# Design review: a minibinder for a DUF1820 domain-containing protein

The target is a bacterial DUF1820 domain-containing protein.

Target sequence: MSLKKTYKVIFYNNEDIYEIYASHVYPSELYGFIEVEQLLFGEKSQLLVDPSEERLKNEFTGVKRTYIPMNAIVRIDEVEQEGTPKISGSRSSVASFPSGGRPDKS

Starting binder sequence: HNYYGKKQKIIEIKLKKGLYKNHYTVIFRLQDEDGDILQLYINVVTDTTNPDEIIEIGRIAALEFIKYLEQ

Structure prediction before any mutation:
């Protein structure tokens, strides 16, 4: 139990924000990526399954190592305990389009 | 148990719209000769909307990464 490190990795994927937990996170010298290994998902079954955690489990099932572009990383924290992986910001409420004003009047 | 020096095969490709207009994420799932799975996210910025062209742009970057892993 001593000194196992847990990292919370938050990154953009599409318009979503992914929060995942892993025990190994390295800056890769390889093409501007962060390497993430040994992802941590709650394995304790419950009667109710969090849908966003389930989607993340499915996306990462069987994956030994993930390479995430550095420019997609929001932040990486070393944390005391793993939290629940989740997907947030499932819709951007940013404006769909500033059709800003160029009236076509010609 | 070491990824370097092992041949890699692309076994799955997914195309997702990125955060901004004309931005895409191409997700490559790789399998090495030991059966271990790697997942690689590639950002692509392009004016084309043709999915095949977008994937091809991402594949060029992914192949560079794969060459590095196989050395």
């Amino acid at each position: 139990m001593s000194l196992k490190k847990t990292y919370k990795v938050i990154f953009y994927n599409n318009e979503d924000i992914y929060e995942i937990y892993a025990s190994h996170v390295y800056p890769s010298e390889l093409y501007g990526f962060i390497e993430v290994e040994q992802l941590l998902f709650g394995e304790k079954s419950q009667l109710l399954v969090d849908p966003s955690e389930e989607r993340l489990k499915n996306e990462f099932t069987g994956v030994k190592r993930t390479y995430i572009p550095m420019n997609a990383i929001v932040r990486i924290d070393e944390v005391e305990q793993e939290g629940t992986p989740k997907i947030s910001g499932s819709r951007s409420s940013v404006a769909s389009f500033p059709s800003g004003g160029r009236p076509d009047k010609s | 148990h070491n990824y370097y020096g092992k041949k890699q095969k692309i076994i799955e490709i997914k195309l997702k719209k990125g955060l901004y207009k004309n931005h895409y994420t191409v997700i490559f799932r790789l399998q090495d000769e030991d059966g271990d799975i790697l997942q690689l996210y590639i950002n692509v910025v392009t004016d084309t909307t043709n999915p095949d062209e977008i994937i091809e742009i991402g594949r060029i970057a992914a192949l560079e990464f794969i060459k590095y892993l196989e050395q």

All structures and binding effects described here are computed predictions, and none has been measured.

## 1. Y3P, G18D and I37V

In the starting binder, loop residue Tyr3 lies against target Arg65, and Gly18, in another loop, grazes target Asn14 and Glu15. Ile37, on the third strand, rests on target Gly62 and Val63 and shares a backbone hydrogen bond with Lys64.

Swap in Y3P, G18D and I37V, and the binder is predicted to bind much like the starting design, which stays in place. Pro3 still meets Arg65, Asp18 settles against Asn14, and the shorter Val37 gives up only Gly62. The main contacts survive, though small gains and losses could be cancelling.

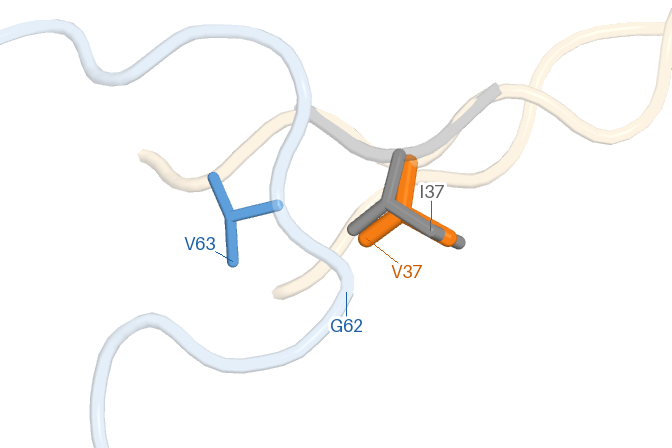
I37V near target Gly62 and Val63, with the old side chain in gray, the new one in orange and target residues in blue. The close-ups each come from a single predicted structure, whose polar contacts are dashed; the text counts only contacts that most of the models share.

## 2. Y3H, L38S and Q39V

Binder Tyr3 touches target Arg65. On the third strand, Leu38 lies against target Arg65 and Tyr67, while Gln39 rests on Val63 and pairs its backbone with Arg65 and Tyr67.

This variant's engagement with the target likely intensifies, and it becomes the best design so far. His3 adds hydrogen bonds to target Glu35 and Tyr67, Ser38 and Val39 keep their predecessors' contacts, and binder Leu69 now reaches Tyr67. The new hydrogen bonds may help, as may valine's preference for strands, but the mutations' effects cannot be separated.

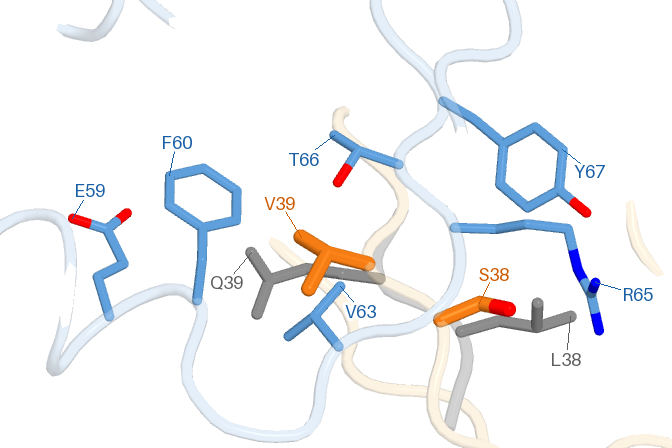
Q39V and L38S with target residues including Val63, Arg65 and Tyr67.

## 3. L19K

Leu19, in a binder loop, leans on target Tyr12. The thing to know about L19K is that it leaves the predicted interaction about where it was, so it is not kept. Lysine maintains the packing and adds a hydrogen bond to Tyr12. Such a bond may be worth little when a flexible side chain can bond to water instead.

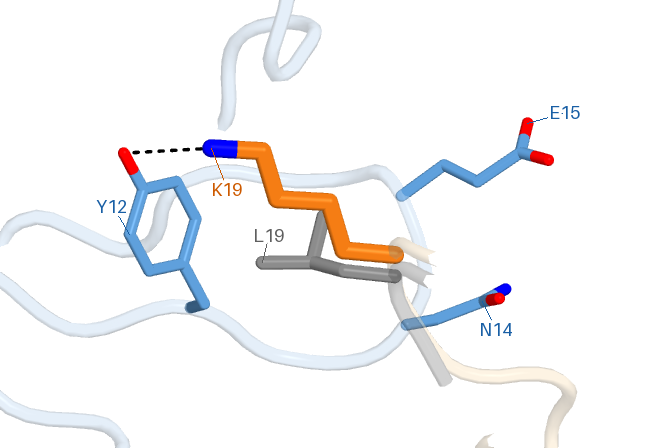
L19K with target Tyr12, Asn14 and Glu15.

## 4. H3K, I37N and V39N

Binder His3 hydrogen-bonds to target Glu35 and Tyr67 and touches Arg65. Ile37 and Val39 both rest on target Val63, and their backbones pair with Lys64, Arg65 and Tyr67.

The outcome of these mutations is a predicted loss of binding, and they are dropped. The variant cannot be placed reliably on the target, so its contacts are unknown. Replacing neighboring strand-favoring residues with asparagine may loosen the pairing, but the loss of histidine could also contribute.

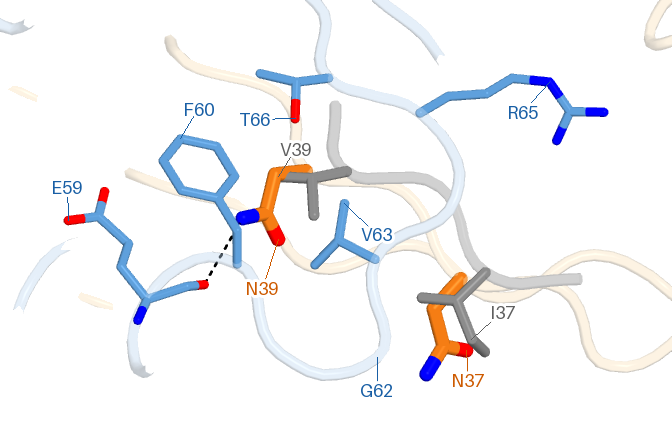
V39N and I37N with target residues including Gly62, Val63 and Arg65.

## 5. K17R

Binder loop residue Lys17 only brushes target Asn14 and Glu15. Swap in K17R and the binder is expected to bind just like the best design so far, so lysine stays. Arg17 has only a glancing contact with Asn14. Exchanging positive side chains at the fringe of the interface probably changes little.

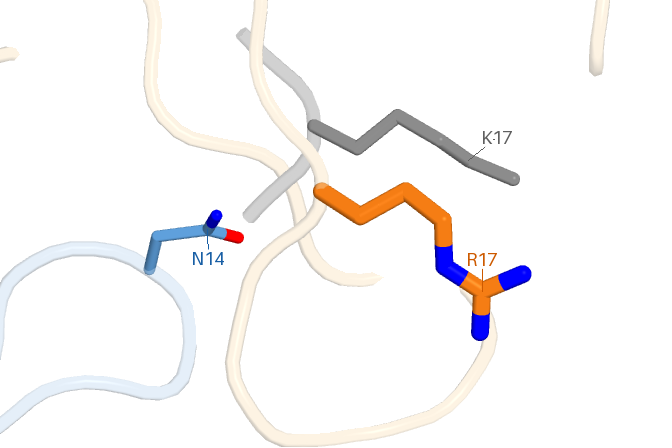
K17R beside target Asn14.

## 6. R29Q

Arg29, on the binder's second strand, hydrogen-bonds to the backbone of target Thr61. The R29Q variant's engagement with the target likely remains steady, and the mutation is not adopted. Gln29 makes no lasting contact, which suggests that the arginine's hydrogen bond is dispensable.

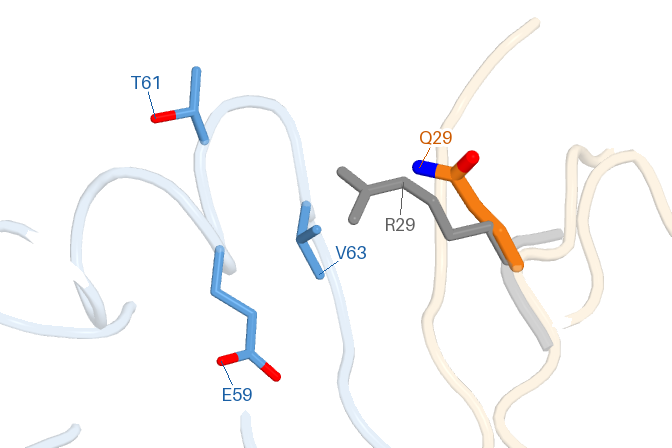
R29Q with target Glu59, Thr61 and Val63.

## 7. D36E

Asp36, on the binder's third strand, lies against target Lys64 and forms a salt bridge with it. The thing to know about D36E is that it makes no real difference to predicted binding, so aspartate stays.

The longer glutamate still touches Lys64 but moves its salt bridge to target Arg65. In the binder's helix, Phe65 and Tyr68 leave target Tyr31, with Phe65 meeting Leu30 and Tyr68 touching and hydrogen-bonding to Glu29. Either acid apparently finds a partner among these adjacent positive residues.

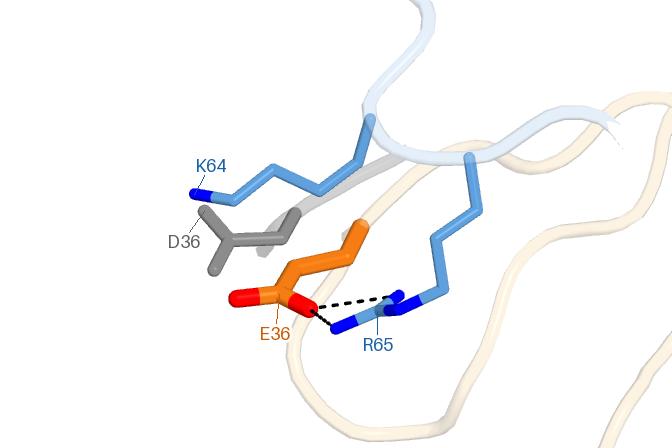
D36E with target Lys64 and Arg65.

## 8. Y20P

Tyr20 sits in a binder loop without any persistent target contact. The outcome of Y20P is a predicted gain in binding, making this the best design so far.

Pro20 also stays clear of the target, but binder Thr25 gains a hydrogen bond to target Asn14, while binder Leu19 leaves Tyr12. Proline restricts the backbone, so it may hold the loop in a shape that presents the adjoining strand better.

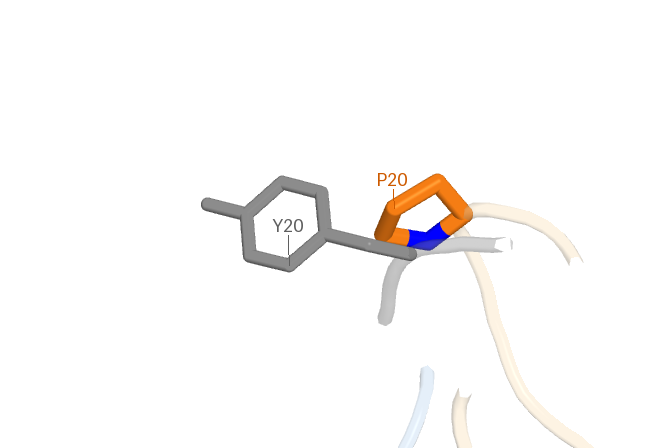
Y20P, with no target residue close enough to be drawn.

## 9. Y68K

Tyr68, on the binder's helix, lies against target Leu30 and Tyr31. Swap in Y68K and the design ends up a stronger predicted binder, so the mutation is carried forward.

Lys68 keeps only the Leu30 contact, so an aromatic ring seems unnecessary here. Lysine suits helices, and its charge may complement nearby target Glu29, although no salt bridge appears.

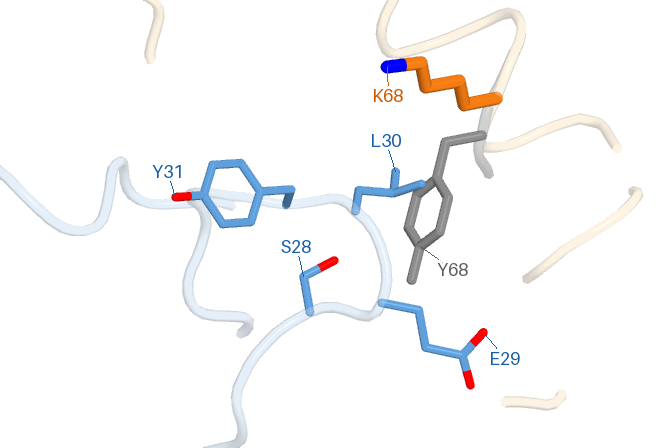
Y68K with target Ser28, Glu29, Leu30 and Tyr31.

## 10. Q8Y

Gln8, on the binder's first strand, has no regular contact with the target. The Q8Y variant's engagement with the target likely fades, and glutamine is retained.

Tyr8 makes no lasting contact either, but binder His1 loses its hold on target Tyr26. The bulky ring may shift the binder's N-terminal segment, though the contacts offer only indirect evidence.

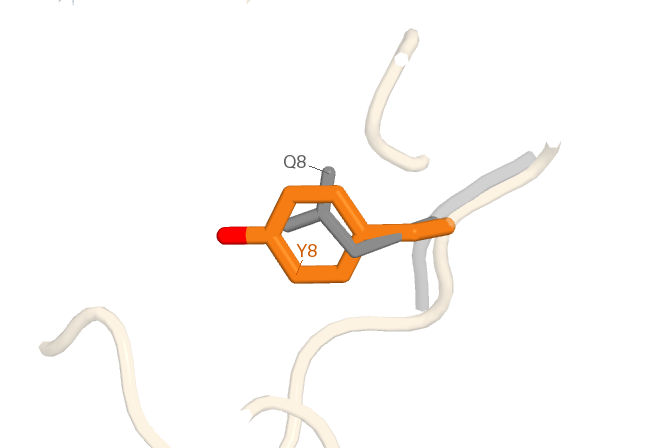
Q8Y, with no target residue near enough to show.

## 11. L69M

Leu69, on the binder's helix, nestles against target Leu30 and Tyr67. The thing to know about L69M is that it weakens the predicted interaction, so it is set aside.

Met69 keeps Tyr67 but loses Leu30. Although both side chains are hydrophobic, branched leucine seems better shaped to span these target residues than the slimmer, more flexible methionine.

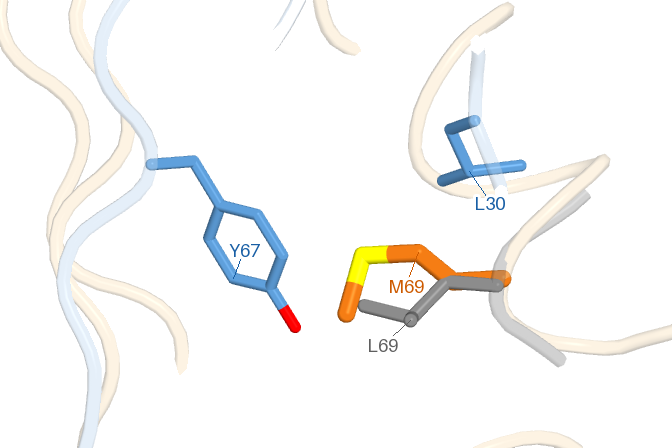
L69M with target Leu30 and Tyr67.

## 12. R29F

Binder Arg29 reaches from the second strand to hydrogen-bond with the backbone of target Thr61. The outcome of R29F is a computed loss of binding, and arginine stays.

Phe29 only skims target Glu59 and Val63, and binder Tyr41 loses its hydrogen bond to Glu59. Since glutamine is tolerated without bonding to Thr61, the likelier problem is a rigid, nonpolar ring disturbing the polar contact next door.

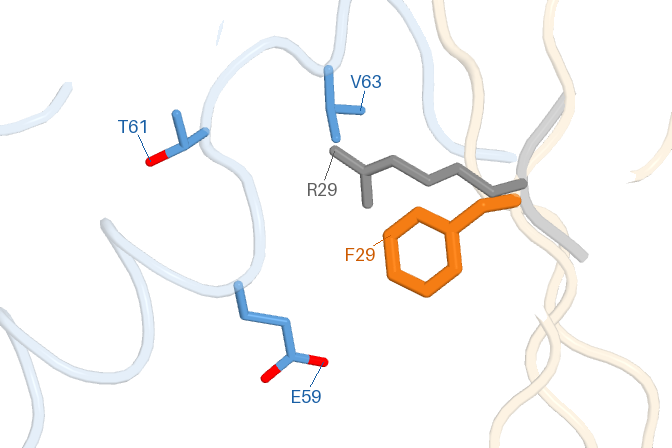
R29F with target Glu59, Thr61 and Val63.

## 13. G18S

Gly18, in a binder loop, makes only faint contact with target Asn14. Swap in G18S and the design ends up a weaker predicted binder, so glycine is kept.

Ser18 sits more closely against Asn14, which does not explain the decline. The loop, now containing Pro20, may need a backbone shape that glycine adopts easily. Aspartate causes no net loss here in variant 1, but that variant lacks Pro20 and carries other mutations.

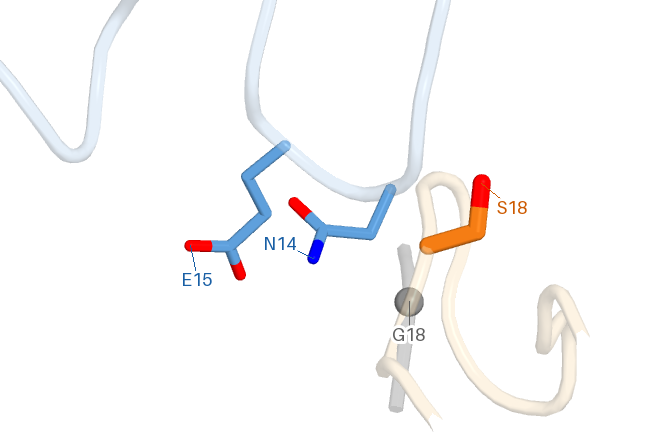
G18S with target Asn14 and Glu15.

## 14. L69Y

Binder Leu69 spans target Leu30 and Tyr67 from the helix. The L69Y variant's engagement with the target likely weakens, and the mutation is discarded.

Tyr69 keeps Leu30 but loses Tyr67, the reverse of what methionine does. Together, these variants suggest that the position needs a side chain shaped to meet both target residues at once.

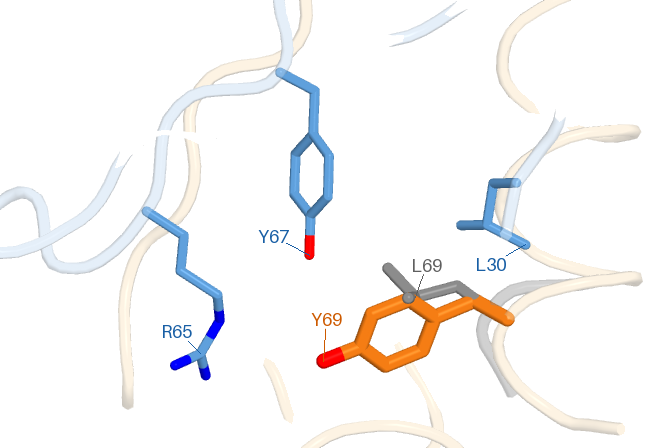
L69Y with target Leu30, Arg65 and Tyr67.

## 15. K16M

Lys16, on the binder's first strand, lies against target Asn14 and forms a salt bridge with Asp16. The thing to know about K16M is that it lowers predicted binding, so lysine remains.

Met16 and binder Lys17 form backbone hydrogen bonds to Asn14, but the salt bridge is gone. Methionine has roughly lysine's reach without its charge, so the lost pairing with target Asp16 is the probable cause.

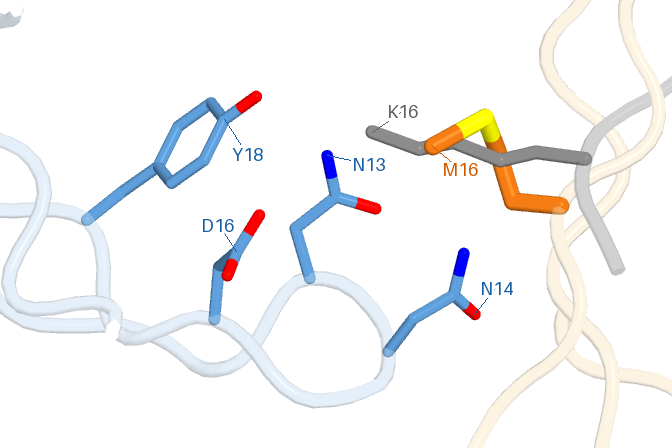
K16M with target Asn13, Asn14, Asp16 and Tyr18.

## 16. I27T, N43G and F65L

Ile27, on the binder's second strand, grazes target Asn13, and Asn43, on the third, hydrogen-bonds to target Asn71. Phe65, on the helix, covers target Leu30, Phe33 and Tyr67.

The outcome of this set is a predicted gain in binding, and it becomes the best design so far. Thr27 and Gly43 have no lasting target contacts, Leu65 keeps Leu30 and Phe33, and binder Val39 gains target Thr66. Smaller side chains may let the binder seat more comfortably, but no single mutation can be credited.

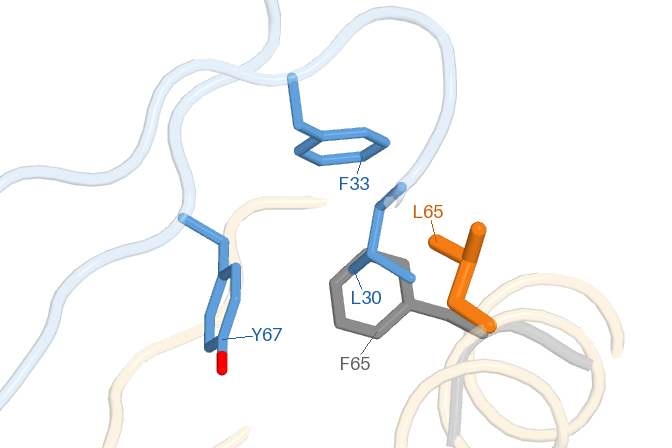
F65L with target Leu30, Phe33 and Tyr67.

## 17. V45Y

Val45, on the binder's third strand, has no sustained contact with the target. Swap in V45Y and the binder is predicted to bind more strongly, so tyrosine is carried forward.

Tyr45 has no sustained contact either. However, binder Lys16 now rests against target Asn13 and Asp16, and a backbone hydrogen bond to target Asn14 passes from Lys16 to binder His23. The effect is probably indirect, perhaps through the ring supporting this side of the binder's sheet.

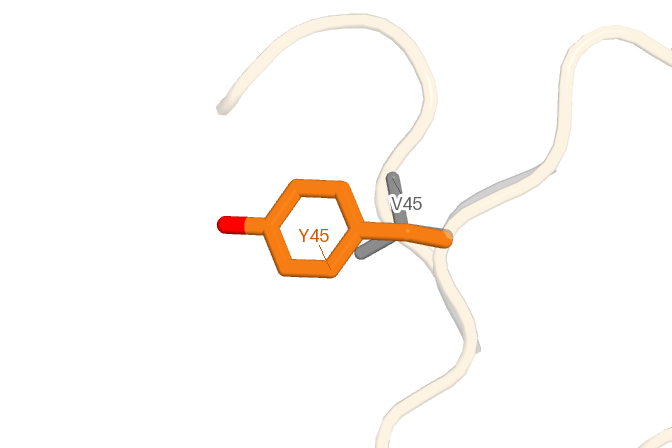
V45Y, with no target residue close enough to appear.

## 18. L40K

Leu40, on the binder's third strand, sits against the rings of target Phe33 and Tyr67. The L40K variant's engagement with the target likely falls sharply, and leucine stays.

No reliable bound arrangement emerges for this variant. Lysine would probably bury a charge in a hydrophobic patch, a costly change that suggests Leu40 belongs to the core of the interface.

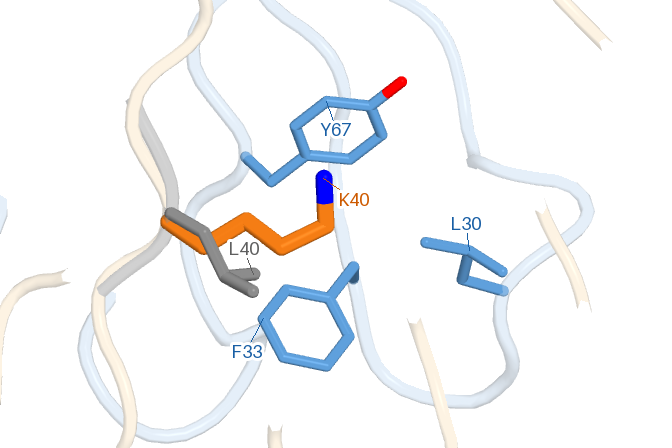
L40K with target Leu30, Phe33 and Tyr67.

## 19. V39N

Binder Val39 rests on target Val63 and Thr66 and pairs its backbone with Arg65 and Tyr67. The thing to know about V39N is that it leaves predicted binding essentially unchanged, so valine is retained.

Asn39 preserves the pairing and the Val63 contact, and trades Thr66 for a hydrogen bond to the backbone of target Glu59. Elsewhere, binder His3 loses a hydrogen bond to target Arg65, and binder Tyr41 leaves target Ile68. Backbone pairing seems to matter more here than side-chain identity. The loss in variant 4 may therefore stem from H3K, I37N or the combination, although the surrounding design has since changed.

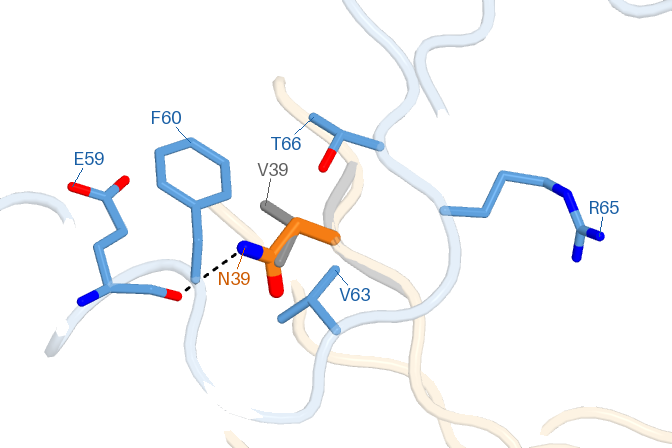
V39N with target residues including Glu59, Val63 and Thr66.

## The best design

Variant 17 is the best overall, with a confidently modelled interface and far stronger predicted binding than the starting design. It carries Y3H, Y20P, I27T, L38S, Q39V, N43G, V45Y, F65L and Y68K.

Final binder sequence: HNHYGKKQKIIEIKLKKGLPKNHYTVTFRLQDEDGDISVLYIGVYTDTTNPDEIIEIGRIAALELIKKLEQ

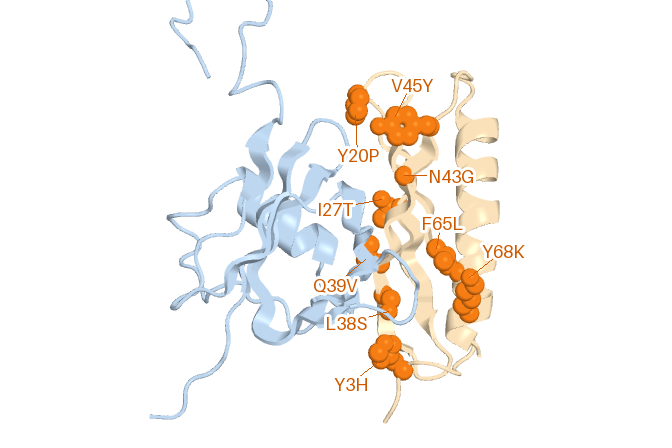
The final complex, with the target in pale blue, the binder in pale orange and side chains that differ from the start as orange spheres.

## What the target wants from a binder

The predictions favor a binder that lays a strand alongside target Lys64 to Tyr67, paired through the backbones of binder Ile37, Val39 and Tyr41. Position 39 accepts valine or asparagine. Tyr41, never varied here, also contacts target Phe11, Thr66, Ile68 and Pro69 and hydrogen-bonds to Glu59.

Beside that strand, the predictions favor covering target Leu30, Phe33 and Tyr67 with hydrophobic side chains, supplied by leucines at binder positions 40, 65 and 69. Lysine at 40 is especially unfavorable, and neither methionine nor tyrosine matches leucine at 69. At neighboring position 68, lysine is preferred to tyrosine.

Around the rim, the favored design offers complementary charges: binder Lys16 faces target Asp16, and either acid at binder position 36 can pair with target Lys64 or Arg65. Binder His3 and Tyr4 hydrogen-bond to target Glu35, while binder His23 and Thr25 do so with target Asn14, though their individual contributions are untested. Position 29 does better with arginine or glutamine than with phenylalanine.

Finally, the predictions favor Gly18, Pro20 and Tyr45 in the binder, and disfavor tyrosine at position 8. These positions have little or no direct contact with the target and probably act by shaping the binder around the residues that do.